Scientist: How does a nanobody grip a site where a helix bearing both charged and greasy side chains lies beside a strand with exposed backbone? That is the problem posed by this ACT domain-containing protein from Xanthobacteraceae.

The target sequence is: MAYRLRLEVHGVEAAIRALDLLHRLDVAMLELETARRDDGFLVHLSYEATGQDAARHIAVRIGQIVGVKTVELVPFPPRDDALPPAAAPTAALSARC

The starting nanobody is: QVQLQESGGGLVQPGGSLRLSCAASGRLSSSDNMSWFRQAPGKEREFVAVASPGNRVLFYADSVQGRFTVSRDDAKNTVYLQMNSLKPEDTAVYYCAIVRNILYPEKPDYWGQGTQVTVSA

Computed backbone of the complex, before any changes:
């Protein structure tokens, strides 16, 4: 299942640490969006987890990273199944500035 | 022992906003999480939101995500729930609660007395 985090971080180093943590945990990342804010960065990060409990564990681990101000688990949109069953939605990793 | 006192409930029109507060007194651990639950008439009490100390980790129920914002002021041992875009189905008694394990926010350890929120034209 796919999950989404909203991170408020003091600087880019904390965002890098969060991505490094996901990599070390072998977590499949789907999307990454960042936006500059007055006192840091807002980061939206989507990833796959086996369920809500696993997704919450990841969020808590990221919340312990130095430079992360806030982590919240936000809704990831349900998979769109309006198309005929030609293909399952493909997970995609994207970065935006 | 922890004492929880909710405030800020009332009557509001659909689409309106309301801010709830809950002050904790007594022995609150520095690792305790503060949360909000609600109970509509004839329904079971349900989880709404939880905030860890320092607002470092926030979780929401799907039904309120994007409309409600939880935050806490650790210096005052107070948690807030900012409720926007209110709907009639948000009508409930809202309870403050203490949750020791943020991984299981649906399992609180202590409850407040509750405050009524009514969303009606």
């Amino acid at each position: 299942m796919a999950y989404r985090l909203r991170l408020e971080v003091h600087g880019v180093e904390a965002a890098i640490r969060a991505l490094d943590l996901l990599h070390r945990l072998d977590v499949a990342m789907l999307e990454l969006e960042t936006a500059r804010r007055d006192d840091g960065f807002l980061v939206h990060l989507s990833y796959e987890a086996t369920g809500q409990d696993a997704a919450r564990h990841i969020a808590v681990r990221i919340g312990q990273i130095v430079g992360v101000k806030t982590v919240e688990l936000v809704p990831f949109p349900p998979r769109d199944d309006a198309l005929p069953p030609a293909a399952a939605p493909t997970a995609a990793l994207s970065a935006r500035c | 022992q922890v004492q929880l006192q909710e405030s800020g409930g009332g009557l509001v029109q659909p689409g309106g906003s309301l801010r709830l507060s809950c002050a904790a007194s007594g022995r609150l651990s520095s690792s305790d999480n503060m949360s909000w639950f609600r109970q509509a008439p004839g329904k079971e009490r349900e989880f709404v939101a939880v905030a860890s100390p320092g607002n470092r980790v926030l979780f929401y129920a799907d039904s309120v995500q994007g409309r409600f914002t939880v935050s806490r002021d650790d210096a005052k041992n107070t948690v807030y729930l900012q409720m926007n875009s209110l709907k009639p189905e948000d009508t409930a008694v809202y309870y403050c609660a203490i949750v020791r394990n943020i991984l299981y926010p649906e399992k609180p350890d202590y409850w407040g007395q509750g405050t009524q929120v009514t969303v009606s034209a």

Colleague: All structures and binding effects here are model predictions, not experimental findings. Numbering runs sequentially along each chain, without an antibody scheme. Each variant is compared with the parent, the best design so far.

Scientist: The binder's R56, in CDR2, hydrogen-bonds to the backbone of target G63, I65 and V68, and pairs backbone to backbone with target V71. True or false: R56D is predicted to outperform the parent.

Colleague: False, it is predicted to bind far worse, with no reliable pose. Backbone carbonyls welcome a hydrogen-bond donor, and short, negative aspartate probably suits them poorly.

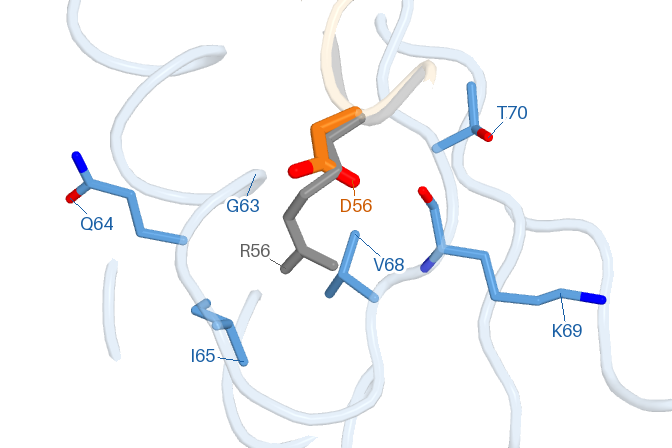
R56D (old side chain gray, new orange) is overlaid on the parent's pose near target G63, I65 and V68 (blue). Each close-up shows one of several predicted models, with close polar atoms joined by dashes; a bond that most other predictions lack is treated as absent in the text.

Scientist: Next door, binder V57 rests against V60 on the target helix. Should V57N bind worse than the parent?

Colleague: Yes, far worse in the prediction, and no convincing complex emerges. A polar amide is plausibly a poor partner for that valine.

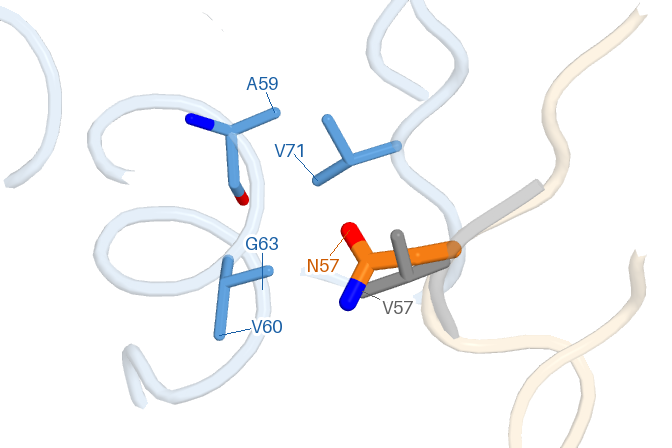
V57N is overlaid on the parent's pose near target A59 and V60.

Scientist: Binder F59, also in CDR2, lies against target R56, A59, V60 and L73. Would F59D leave predicted binding unaffected?

Colleague: No, it would drop sharply, leaving the pose uncertain. The ring spans helix and strand, and aspartate likely puts a charge on a mostly greasy patch while covering less of it.

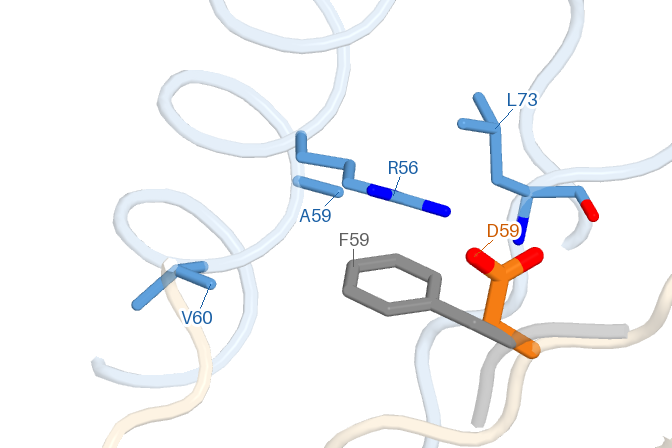
F59D is overlaid on the parent's pose near target R56, A59, V60 and L73.

Scientist: In CDR3, binder L103 touches target R56, H57 and V60. Is L103E a predicted improvement?

Colleague: Yes, an improvement, and it becomes the parent. Glutamate keeps contact with target H57 and V60 and adds a hydrogen bond to the histidine, though binder Q65 leaves target V74. A carboxylate probably suits this basic stretch of helix.

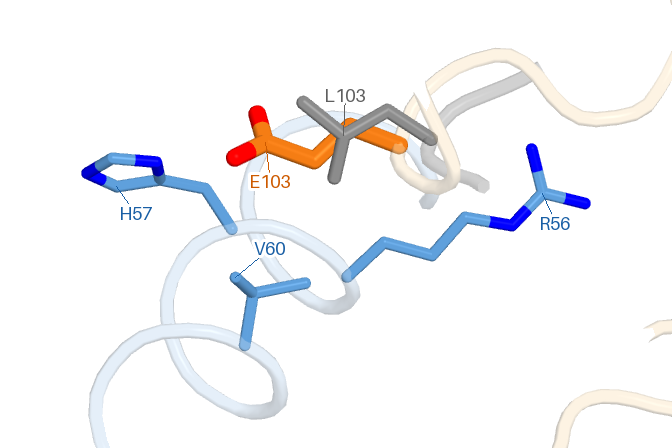
L103E is shown with target R56, H57 and V60.

Scientist: Starting from that glutamate and its bond to target H57, is E103Q worth synthesizing for tighter binding?

Colleague: No, it is expected to bind worse. Glutamine still touches target H57, but bonds to the backbone of target D53 instead and loses target V60. The two side chains are similar in size, so the charge may be what matters.

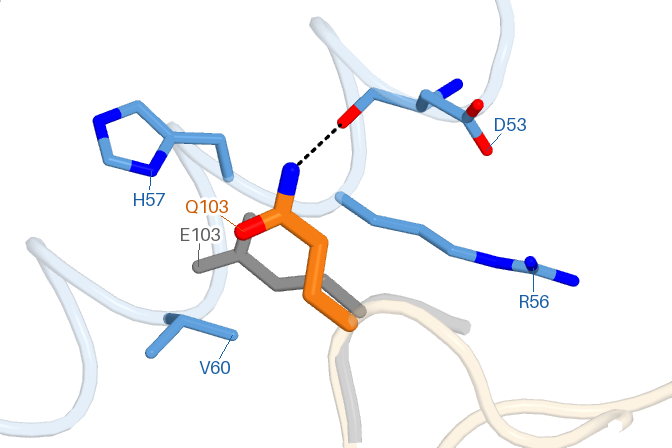
E103Q is shown with target D53, R56, H57 and V60.

Scientist: Back to binder V57, against target V60. True or false: V57I would beat the parent.

Colleague: False, its computed binding is far weaker. Isoleucine still meets target V60, so the contacts don't explain the loss. Perhaps even one extra carbon is too much here.

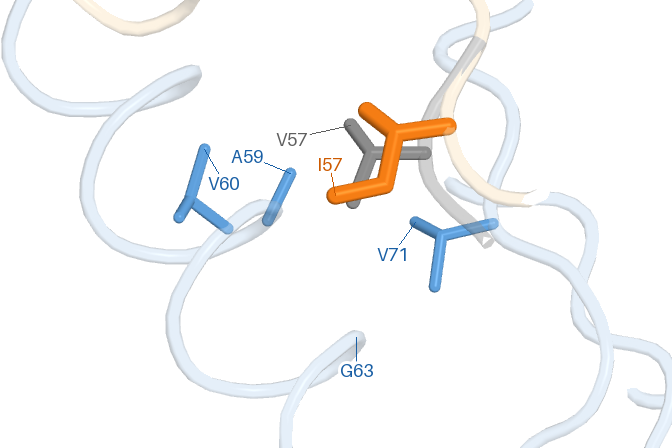
V57I is shown with target A59, V60 and G63.

Scientist: R56V replaces the binder arginine that bonds to the backbone of target G63, I65 and V68. Should it bind worse?

Colleague: No, the prediction is about the same, so the parent stays. Valine sits against target G63 and keeps the backbone pairing with target V71, while binder N55 loses its bond to target T70. The arginine's side-chain bonds appear dispensable, perhaps because valine favors a strand shape.

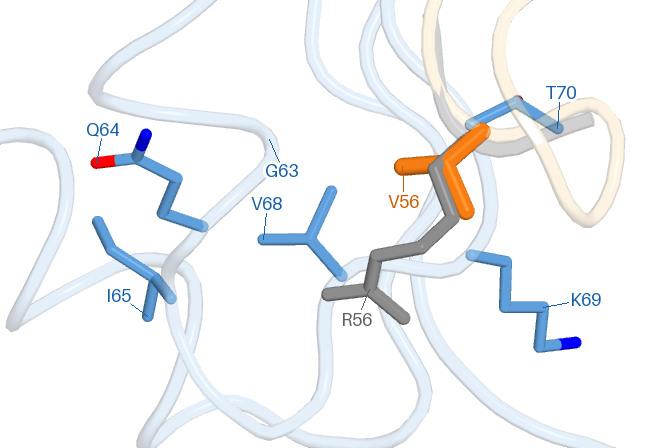
R56V is shown with target G63, I65, V68 and T70.

Scientist: Binder N55, in CDR2, hydrogen-bonds to target T70 through its backbone. Is N55L neutral for predicted binding?

Colleague: No, binding is expected to fall steeply. Yet that bond survives, and binder Y60 and Q65 gain contacts with target E72, so the interface offers no explanation. Asparagine may support a loop turn that leucine adopts less easily.

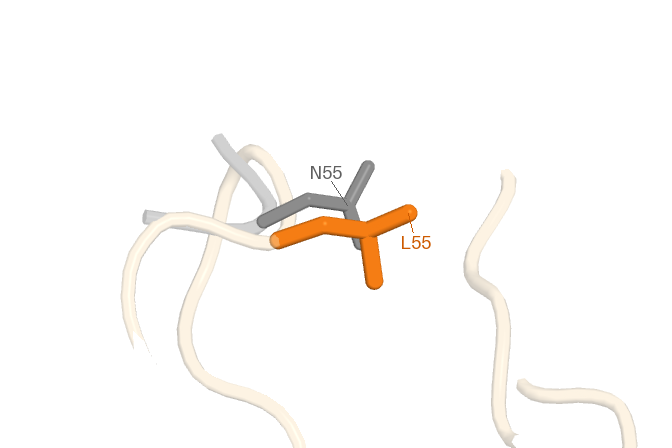
N55L is shown with no target residue close enough to draw.

Scientist: Does V57P, replacing the binder valine beside target V60, improve predicted binding?

Colleague: No, it is a large regression, without a dependable pose. Proline restricts the backbone and lacks an amide hydrogen, which could distort the segment pairing with the target strand.

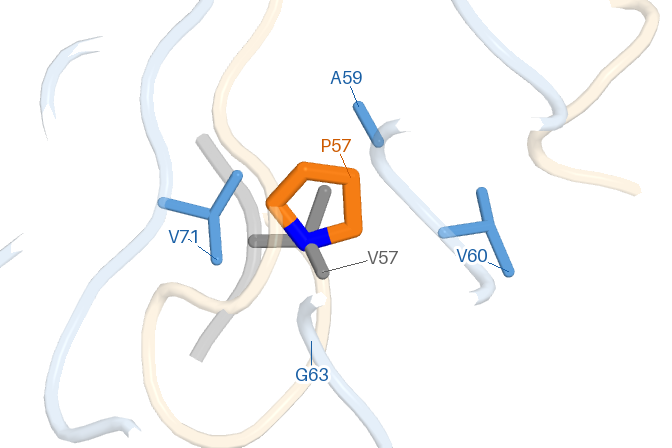
V57P is overlaid on the parent's pose near target V60 and V71.

Scientist: R56F puts a ring where the binder's arginine reaches the backbone around target G63. Is it worth making for tighter binding?

Colleague: No, it is predicted to bind much worse and finds no clear placement. Since valine is tolerated, the trouble is more likely the ring's rigid bulk than its greasiness.

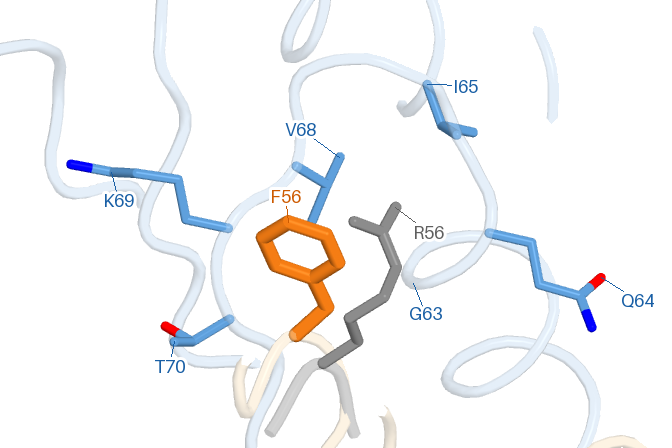
R56F is shown with target G63, I65 and V68.

Scientist: Binder L58, in CDR2, leans on target T70 and pairs its backbone with target V71. True or false: L58A would outperform the parent.

Colleague: False, the model puts it far behind. The pairing remains, but the side-chain contact goes, as does binder N55's bond to target T70. Backbone pairing seems to need support from a larger side chain lying across the strand.

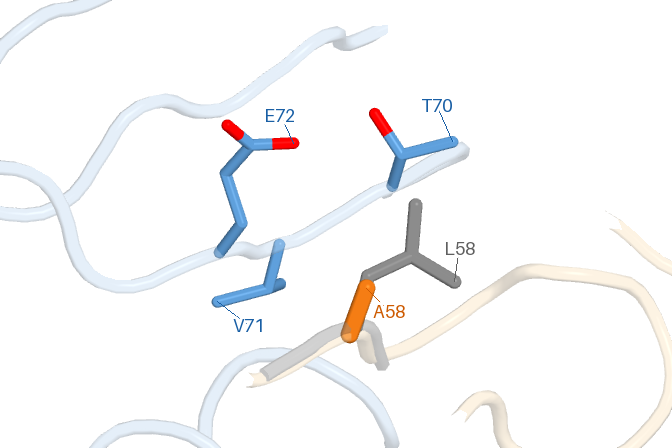
L58A is shown with target T70, V71 and E72.

Scientist: Should R56K, at the binder arginine that bonds to target G63, I65 and V68, weaken binding?

Colleague: No, it is predicted to roughly match the parent, which stays. Lysine bonds to the backbone of target G63 and keeps the pairing with target V71, while binder Y60 gains contact with target E72. Another long, positive donor can apparently stand in.

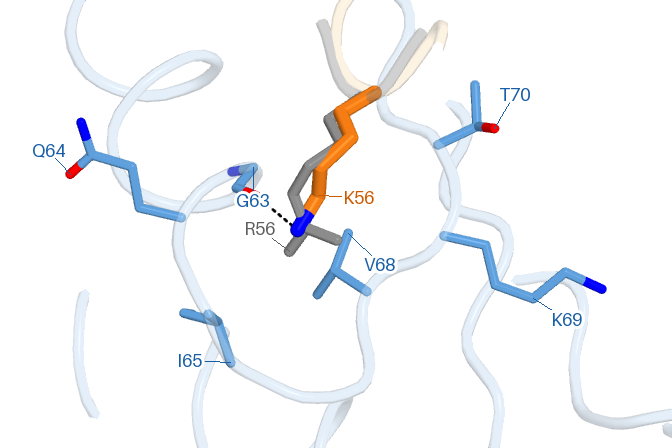
R56K is shown with target G63, I65 and V68.

Scientist: Would V57R, at the binder's contact with target V60, leave binding unchanged?

Colleague: No, predicted binding drops heavily and the pose is unresolved. With asparagine, isoleucine and proline also faring badly, I infer that this spot is particular about valine's size and shape.

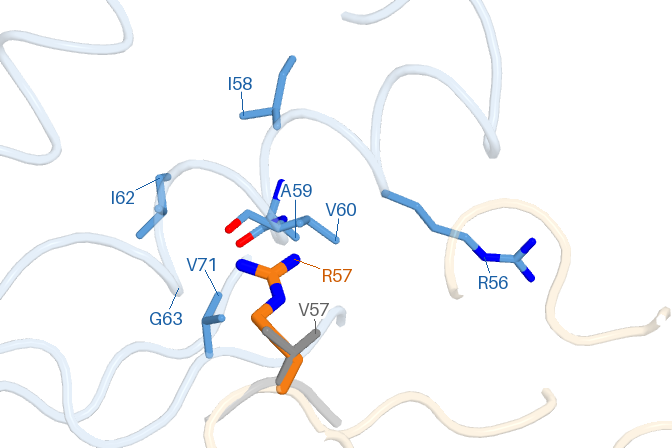
V57R is overlaid on the parent's pose near target A59, V60 and G63.

Scientist: R56S shortens the binder side chain that reaches the backbone of target G63, I65 and V68. Is that an improvement?

Colleague: No, it is a major predicted setback, with no trustworthy pose. Serine may offer neither the reach of arginine and lysine nor the compact nonpolar contact of valine.

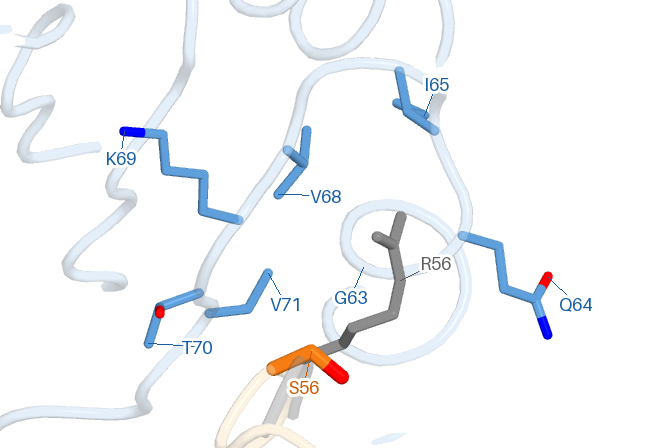
R56S is shown with target G63, I65, V68 and V71.

Scientist: Binder P105, in CDR3, sits against the target's R56. Is P105Q worth synthesizing?

Colleague: Likely yes: predicted binding improves, and it joins L103E in the parent. Glutamine touches the same arginine, but contacts shift elsewhere. Binder L58 gains backbone pairing with target L73, binder Y60 meets that leucine too, and binder F59 reaches target A55. Binder F59 and E103 leave target V60, and binder N55 loses its bond to target T70. Replacing proline may let the nanobody settle further along the strand.

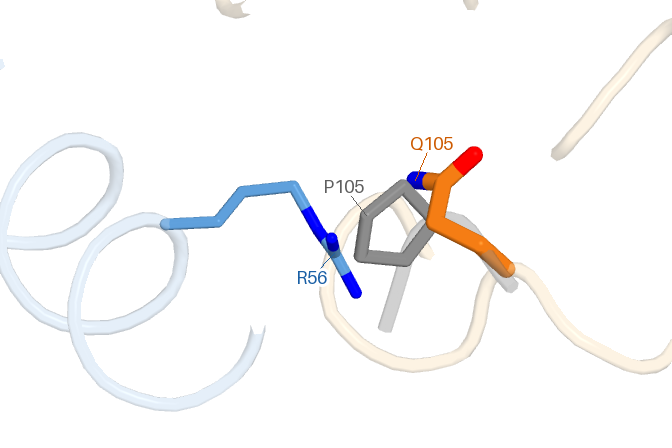
P105Q is shown with target R56, the old binder overlaid on the new pose.

Scientist: In this parent, binder E103 simply rests on target H57. True or false: E103D would bind better.

Colleague: False, the two are predicted to tie, so glutamate stays. Aspartate makes no lasting target contact, and binder Q105 loses touch with target R56. That suggests negative charge near the basic helix counts for more than any particular contact.

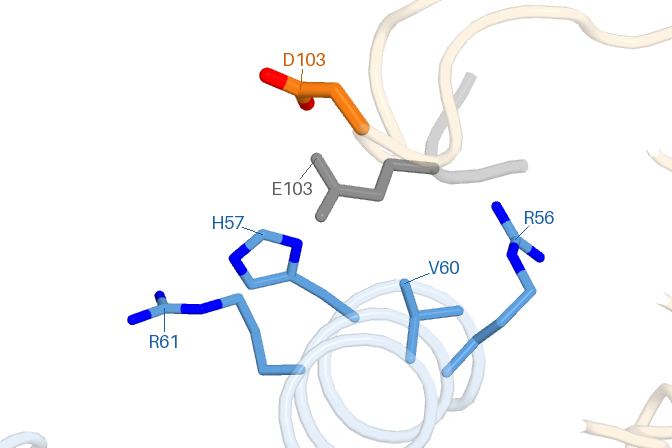
E103D is shown with target R56, H57, V60 and R61.

Scientist: Should E103I, replacing that same binder glutamate beside target H57, bind worse?

Colleague: Yes, much worse by prediction, with no settled pose. Isoleucine removes the charge and presents a nonpolar group to a largely polar surface, which probably costs it.

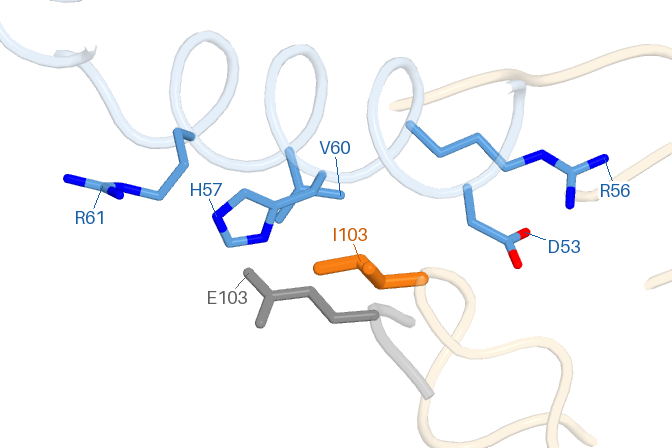
E103I is shown with target R56, H57, V60 and R61.

Scientist: Binder Q105 contacts target R56. Would Q105A leave binding unaffected?

Colleague: No, modelled binding falls a long way, and the placement is doubtful. So merely removing proline is not enough. Proline and glutamine both touch the target arginine, and alanine may be too small to do so.

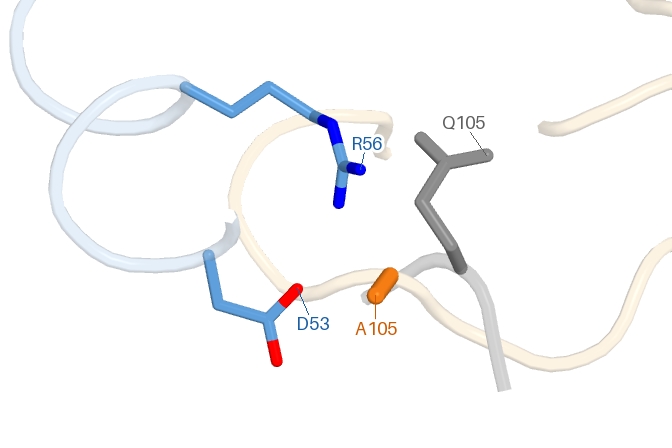
Q105A is shown with target D53 and R56.

Scientist: E103L restores the binder's original leucine in place of the glutamate touching target H57. Does that improve binding?

Colleague: No, it is a large predicted regression, with no credible pose. This agrees with the earlier preference for glutamate, now with binder Q105 present. Leucine does have a pose alongside proline in the starting design, so the two positions may influence each other.

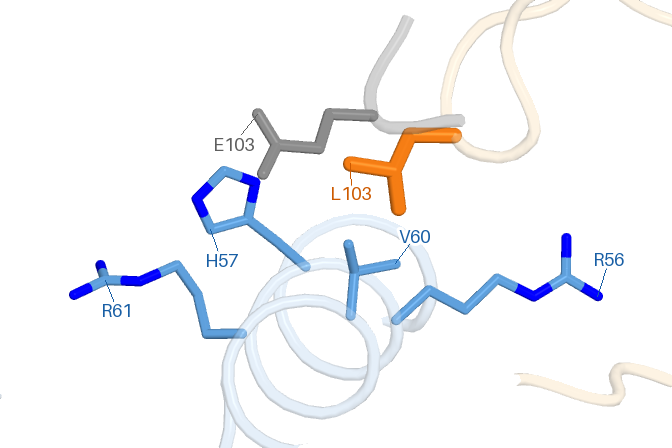
E103L is shown with target R56, H57, V60 and R61.

Scientist: Which design comes out best overall?

Colleague: L103E+P105Q, which has a confidently modelled interface and is predicted to bind far better than the start.

Its sequence is: QVQLQESGGGLVQPGGSLRLSCAASGRLSSSDNMSWFRQAPGKEREFVAVASPGNRVLFYADSVQGRFTVSRDDAKNTVYLQMNSLKPEDTAVYYCAIVRNIEYQEKPDYWGQGTQVTVSA

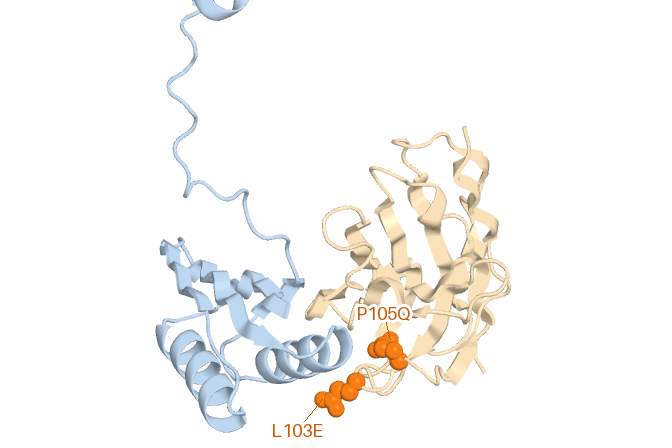
The final complex shows the target in pale blue and the binder in pale orange, with L103E and P105Q as orange spheres.

Scientist: What does this target want from a binder?

Colleague: The predictions favor a CDR2 that pairs its backbone with target V71 and L73. Around that pairing, they favor keeping binder N55, valine at 57, leucine at 58 over the strand, and phenylalanine at 59 between the helix and target L73. Binder position 56 accepts arginine, lysine or valine.

The binder's framework also contributes, though no swap tests it: Y60 bonds to target E72, D62 to target Y3 and Q52, and Q65 to the backbone of target V74. In CDR3, the predictions favor an acid at 103 near target H57 and glutamine at 105 against target R56. Binder I102 covers target V60, while binder E106 lies near the like charge of target D53, an untested possible drawback.

On the binder, they argue against leucine at 55; aspartate, serine or phenylalanine at 56; even a slight enlargement at 57; alanine at 58 or 105; aspartate at 59; and uncharged side chains at 103, especially greasy ones.